# Nanobody substitutions against a bacterial DUF370 domain-containing protein

Target sequence: MPAPAVLNVGFYNFVMTDKIVALCSSESAPMRRLVQNLRKEGAVIDATQGRRTKSIIFTSGSQIVLSAISQETLAKRLAAQDGGIGPSTVELEAAEDEMEADEE

Starting nanobody, numbered sequentially along the chain: EVQLLESGGGLVQPGGSLRLSCAASGRTSVVLAMAWFRQAPGKERELVSEIILGRNIFYADSVKGRFTISRDNSKNTLYLQMNSLKPEDTAVYYCNALIYIDGDHYEYWGQGTLVTVSS

Co-folded model of the target and the binder:
């Protein structure tokens, strides 16, 4: 059962799944502090397109990725074996991404 | 459960050095960050230094060039080498860890170790 090669983290941004170390919610004070420090070093890839950050993807490289898709939804995409990159899956997930991002 | 134990505090003269240690035990599968905080009497707790995923290192401006944070992954131990100590560094120093467990993250604190810099 192969894992998907990439994970769709919203707005046609993809992360290589073999580079993912942790998939976290963004809702705690220590997590916000960590993100601020990484921004100062240019170590943040922002995949939110200005929407509210709902999850943080920690990578084995030097950077983290911010996503407007919830941690729960991204975990489901990892379990779905295609990482959310199929044509109809991408259209559906883009609509869900916009809806989740606007929930503020 | 994760436990953090600090050691290495004490009384030291200005210009002296101390090395703080923080040993982590328990479920420490993915350590997202470890940090040193300090709290001086009558002041709020402040971040001294943080190491993120064992590689991105940050220092408060007041300690840059004098303090060095490091981590020994094989022993799950965080260190703070404090050189050129000043009376302003007097505080209780706290170890902090942010740990990823089963799809979530959790913050842990040690009980603190006192550093006094005085003649």
């Amino acid at each position: 059962m192969p894992a998907p090669a990439v994970l769709n983290v919203g707005f046609y941004n993809f992360v290589m799944t073999d580079k993912i170390v942790a998939l976290c919610s963004s809702e705690s004070a220590p997590m916000r502090r960590l993100v601020q420090n990484l921004r100062k070093e240019g170590a943040v890839i922002d995949a939110t397109q200005g929407r509210r950050t709902k999850s943080i993807i920690f990578t084995s490289g030097s950077q983290i990725v911010l996503s407007a898709i919830s941690q729960e939804t991204l975990a489901k995409r990892l379990a779905a074996q295609d990482g959310g990159i199929g044509p109809s899956t991408v259209e559906l997930e883009a609509a869900e991404d916009e809806m989740e991002a606007d929930e503020e | 459960e994760v436990q953090l134990l600090e050691s290495g505090g004490g009384l030291v003269q200005p210009g002296g050095s101390l090395r703080l240690s923080c040993a982590a035990s328990g479920r420490t599968s993915v350590v997202l960050a470890m940090a040193w905080f300090r709290q001086a009497p009558g002041k709020e707790r402040e971040l001294v230094s943080e190491i993120i995923l064992g590689r991105n290192i940050f220092y408060a401006d007041s300690v840059k060039g004098r303090f060095t944070i490091s981590r020994d992954n094989s022993k799950n131990t965080l260190y703070l080498q404090m050189n050129s100590l000043k009376p302003e560094d007097t505080a209780v120093y706290y170890c902090n860890a942010l740990i990823y467990i089963d799809g979530d993250h959790y913050e842990y604190w040690g009980q603190g170790t006192l550093v006094t810099v005085s003649s």

All structures and binding effects reported here are predictions, not measurements.

## L32T/L53M/Y100F

The L32T/L53M/Y100F mutant is predicted to bind far less avidly than the starting design. Originally, binder L32 (CDR1) and L53 (CDR2) pack against target F58, while Y100 (CDR3) contacts target A22 and C24 and hydrogen-bonds to the L23 backbone. The mutant yields no reliable pose, and no single substitution can be blamed.

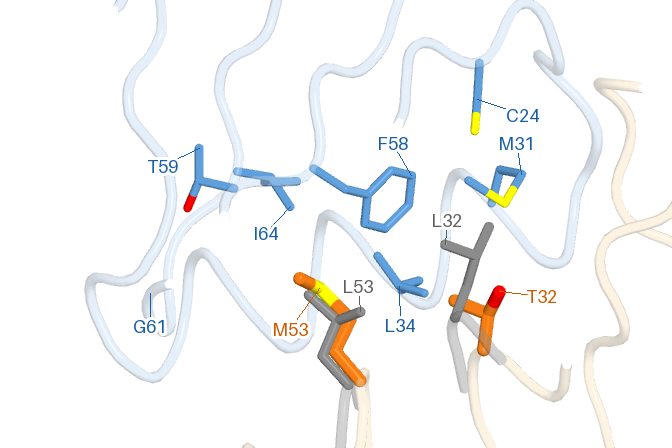
L53M and L32T near target M31, L34 and F58, with old side chains gray, new ones orange and target residues blue. Here and below, any dashes link polar atoms that lie close in one sampled model; a bond that most other predictions lack is treated as absent in the text.

## Y100F

For Y100F alone, the prediction is looser binding than the running best, still the starting design. Phenylalanine keeps the packing against target A22 and C24 but lacks the hydroxyl needed to bond with the L23 backbone. Losing that bond with nothing in return probably explains the decline.

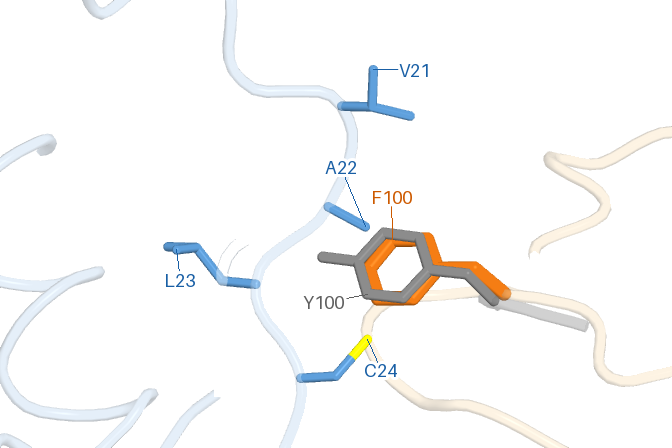
Y100F beside target V21, A22, L23 and C24.

## I52L/Y100R/G103L

I52L/Y100R/G103L is likely a major setback. In the running best, binder I52 (CDR2) rests on target helix residues L34 and L38, and G103 (CDR3) only grazes target L23 and Q71. A charged arginine may suit the largely nonpolar site of binder Y100 poorly, but without a dependable pose the cause remains open.

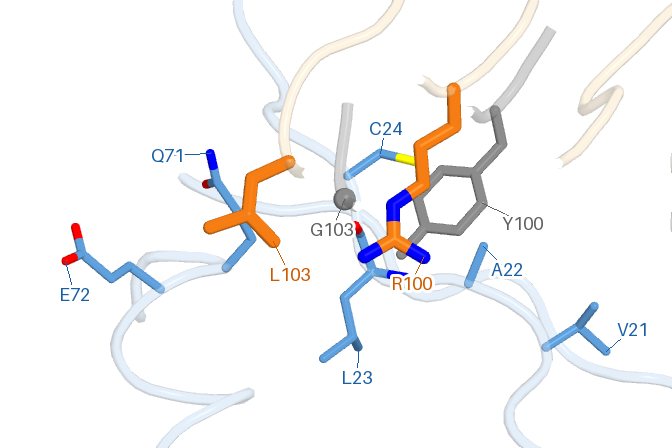
Y100R and G103L near target A22, L23, C24 and Q71.

## R55L/G103M/E107L

With R55L/G103M/E107L in place, the binder is predicted to underperform the running best by a wide margin. Leucine at CDR2 position 55 still contacts target S62 but loses arginine's hydrogen bonds to the T59 and G61 backbone. Leucine at CDR3 position 107 keeps target P30 but gives up the salt bridge to R33. Binder M103 merely brushes target Q71 and A75. Together, the substitutions seem to sacrifice polar anchors for little new packing.

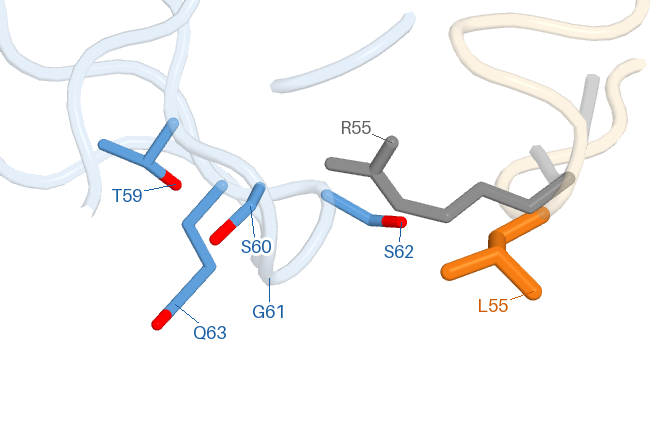
R55L beside target T59, G61 and S62.

## V30N/N56L/Y106S

The V30N/N56L/Y106S mutant is expected to bind less avidly than the running best. Binder V30 (CDR1) packs against target V21, whereas asparagine finds no stable partner. CDR2 position 56 contacts target L38 either way, and CDR3 position 106 makes no lasting contact in either form. Contacts elsewhere shift in both directions, so the lost valine packing is only one possible cause.

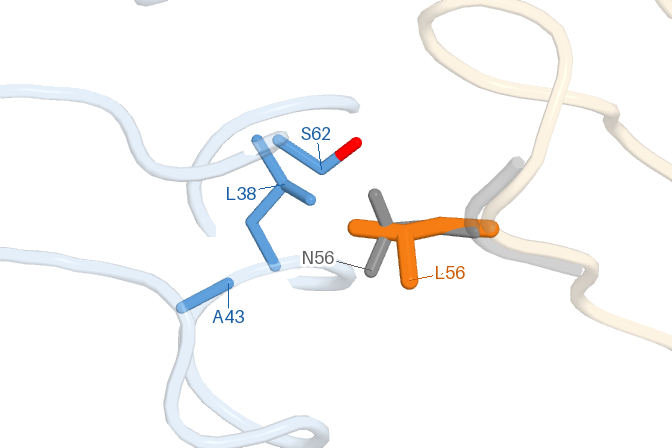
N56L near target L38, A43 and S62.

## E50A/R55L

Binding of E50A/R55L is computed to be much looser than that of the running best. Binder E50 (CDR2) hydrogen-bonds to target N37, and binder R55 to the target backbone at T59 and G61. Neither replacement side chain can form such bonds, which may be why no credible pose emerges, although their separate effects are unknown.

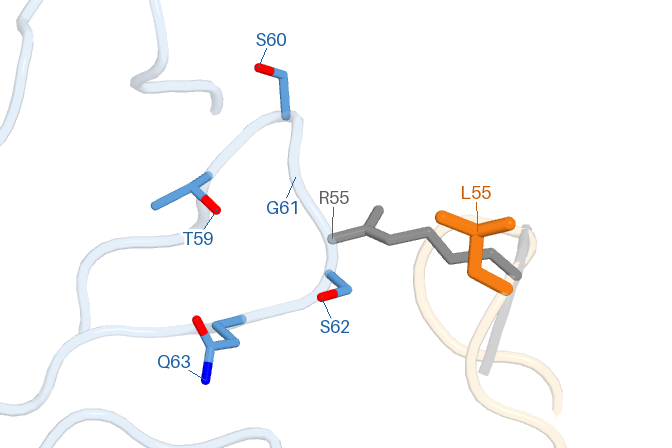
R55L, laid onto the earlier design's pose, near target T59, G61 and S62.

## L53M/G103L

L53M/G103L is likely an improvement and becomes the running best. Methionine at binder position 53 retains target F58 and also reaches V21. Leucine at position 103 packs against target L23 and A75, where glycine had no side chain to offer. Both add nonpolar contact, so the credit cannot be divided. Each also appeared in an earlier mutant that fared badly, which shows how little a combined result says about its parts.

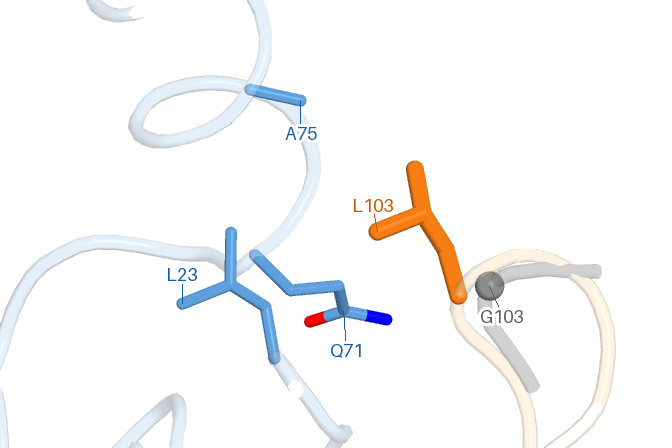
G103L among target L23, Q71 and A75.

## L32I/Y100I

With L32I/Y100I in place, the binder is predicted to roughly match the running best, and the pair is not adopted. Binder I32 adds target M31 to the existing F58 contact. Binder I100 keeps target C24 and gains F58, but loses A22 and L23, including the backbone hydrogen bond.

Nearby, binder L103 forms a backbone-to-backbone hydrogen bond with target S25, and binder D104 also bonds to S25. These gains may offset the tyrosine's lost bond, a compensation that Y100F lacks.

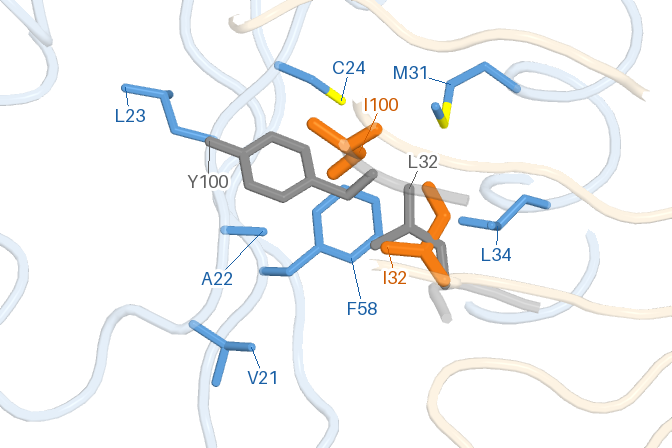
Y100I and L32I near target L23, C24, M31 and F58.

## L32I/N56Y/Y100I

The L32I/N56Y/Y100I mutant is predicted to bind more avidly than the running best and replaces it. Binder I32 and I100 make the same contacts as in the previous mutant, so the comparison points to N56Y, at least alongside these isoleucines.

Asparagine at position 56 contacts target L38 and hydrogen-bonds to E41. Tyrosine trades that bond for one to the target S62 backbone and packs against L38, E41, A43 and S62. Its long, polar-tipped ring appears well suited to spanning this gap between helix and strand. Binder M53 also shifts from target V21 to S62 and I64.

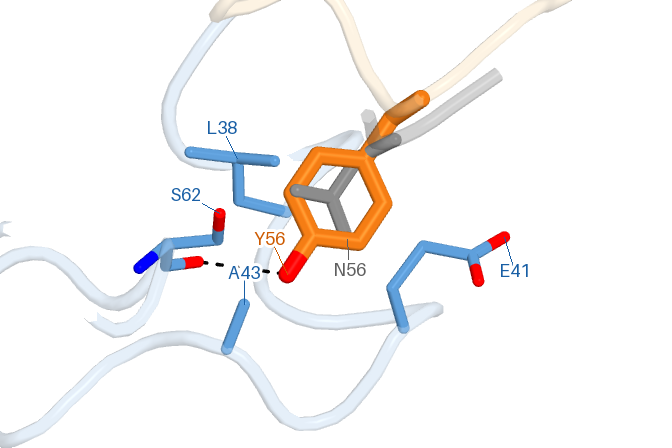
N56Y among target L38, E41, A43 and S62.

## L98F

The predicted outcome for L98F is looser binding than the running best. Leucine at this CDR3 position packs against target P30 and M31, and phenylalanine adds L34. However, binder I32 loses target M31, D104 loses its bond to target S25, and H105 loses target S26. The bulkier ring probably disturbs its neighbors by more than the extra contact repays.

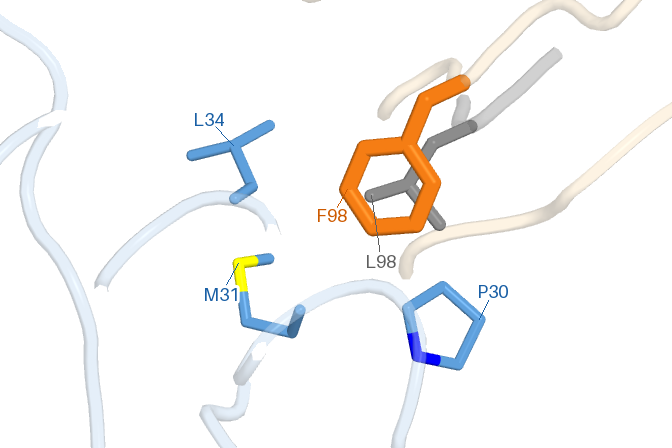
L98F against target P30, M31 and L34.

## I32L/Y56S

I32L/Y56S is likely a severe setback. Binder L32 contacts target M31 and F58 just as isoleucine does. Serine at position 56, however, scarcely reaches target L38, E41 and S62, and loses both A43 and the backbone hydrogen bond. The contacts implicate the missing ring, although a contribution from I32L cannot be excluded.

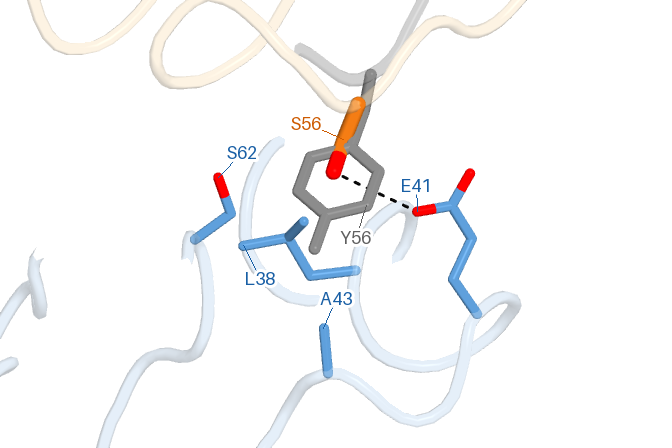
Y56S near target L38, E41, A43 and S62.

## V30D

With V30D in place, the binder is expected to underperform the running best. Binder V30 now packs against target A22, and aspartate holds no consistent contact. Binder D104 and H105 also lose hydrogen bonds to target S25, despite some added packing elsewhere. Together with the mutant containing V30N, this suggests that the position prefers a nonpolar side chain.

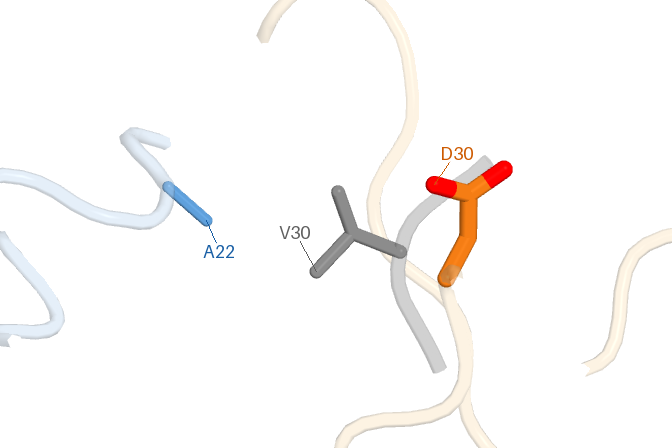
V30D near target A22.

## D104Y

The D104Y mutant is expected to bind about as well as the running best, which is retained. Aspartate at this CDR3 position hydrogen-bonds to target S25, whereas tyrosine packs against S25 and bonds to E72 instead. One polar contact replaces another, apparently an even exchange.

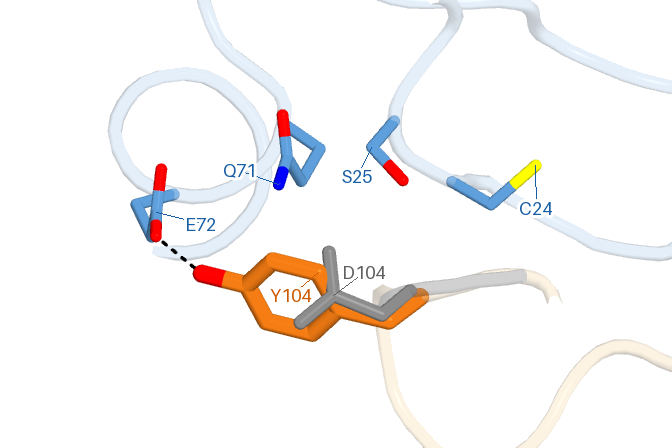
D104Y near target S25, Q71 and E72.

## Y56D

Y56D is computed to bind more loosely than the running best. Of the tyrosine's target partners, aspartate keeps only L38, and binder M53 loses target S62 and I64. The short side chain probably cannot span the site, and its negative charge may sit poorly near target E41. This single substitution supports the value of tyrosine here.

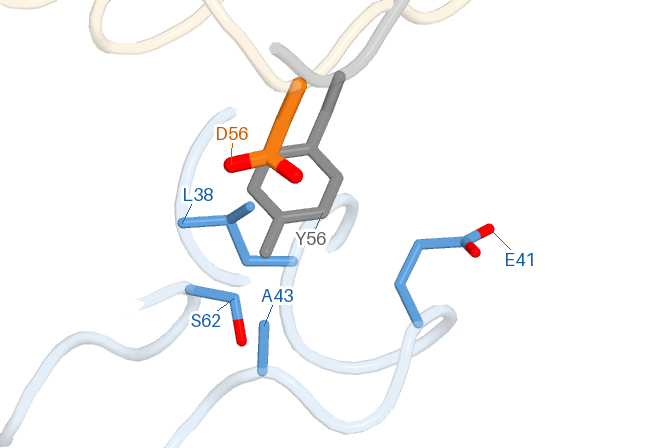
Y56D near target L38, E41, A43 and S62.

## H105T

H105T is likely a setback. Binder H105 (CDR3) hydrogen-bonds to target S28 and to both the side chain and backbone of S25, while packing against S25, S26, S28 and M31. Threonine retains only M31, and binder L98, L103 and D104 each lose a contact. Although polar, threonine seems too short to replace an imidazole ring along this serine-rich stretch.

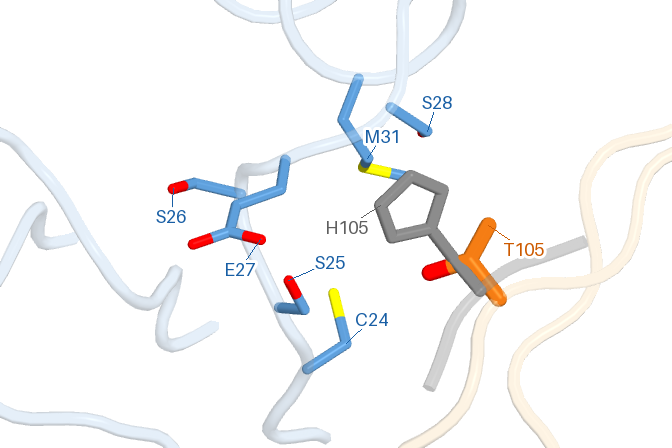
H105T beside target S25, S26, S28 and M31.

## A33L

With A33L in place, the binder is predicted to outbind the running best, and the substitution is kept. Alanine at this CDR1 position hardly reaches target L34, whereas leucine packs against it. Unlike L98F, which also reaches L34, it shows no accompanying loss of contacts, suggesting that it fills available space.

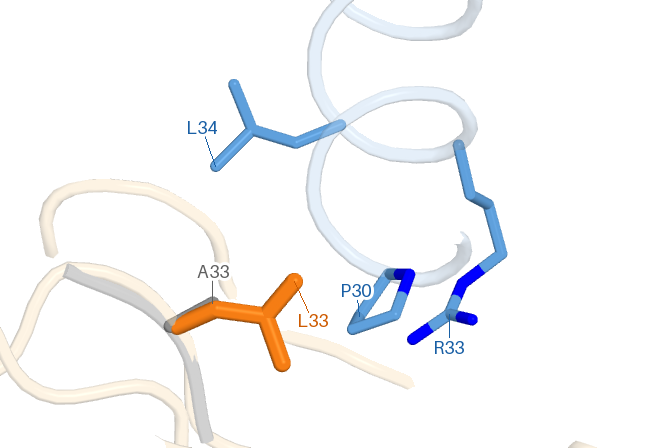
A33L near target P30, R33 and L34.

## The final design

The best design overall carries L32I/A33L/L53M/N56Y/Y100I/G103L. It is predicted to bind far better than the starting nanobody, with a confidently modelled interface.

Final sequence: EVQLLESGGGLVQPGGSLRLSCAASGRTSVVILMAWFRQAPGKERELVSEIIMGRYIFYADSVKGRFTISRDNSKNTLYLQMNSLKPEDTAVYYCNALIIIDLDHYEYWGQGTLVTVSS

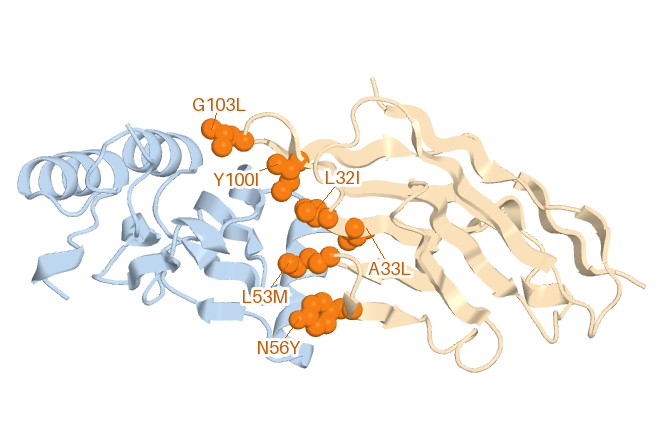
The final complex, with the target pale blue, the binder pale orange and side chains that differ from the start as orange spheres.

## What this target wants from a binder

The predictions favor nonpolar packing across the target's helix and neighboring strands. Binder I32, M53 and I100 gather around target F58. Binder L33 and I52 cover target L34, L98 meets target P30 and M31, and L103 contacts target L23, Q71 and A75. Binder V30 supplies a small hydrophobic contact with target A22.

Two rings combine packing with hydrogen bonds: binder Y56 between target L38 and S62, and binder H105 along target S25 to S28. Binder E50 adds a salt bridge to target R33 and a hydrogen bond to N37. Binder position 104 accepts either aspartate or tyrosine.

The predictions disfavor short polar side chains at binder positions 30, 56 and 105, phenylalanine at 98, and removing the Y100 hydroxyl without compensating contacts. Nonpolar replacements for binder E50, R55 and E107 also warrant caution, although they are tested only in combinations.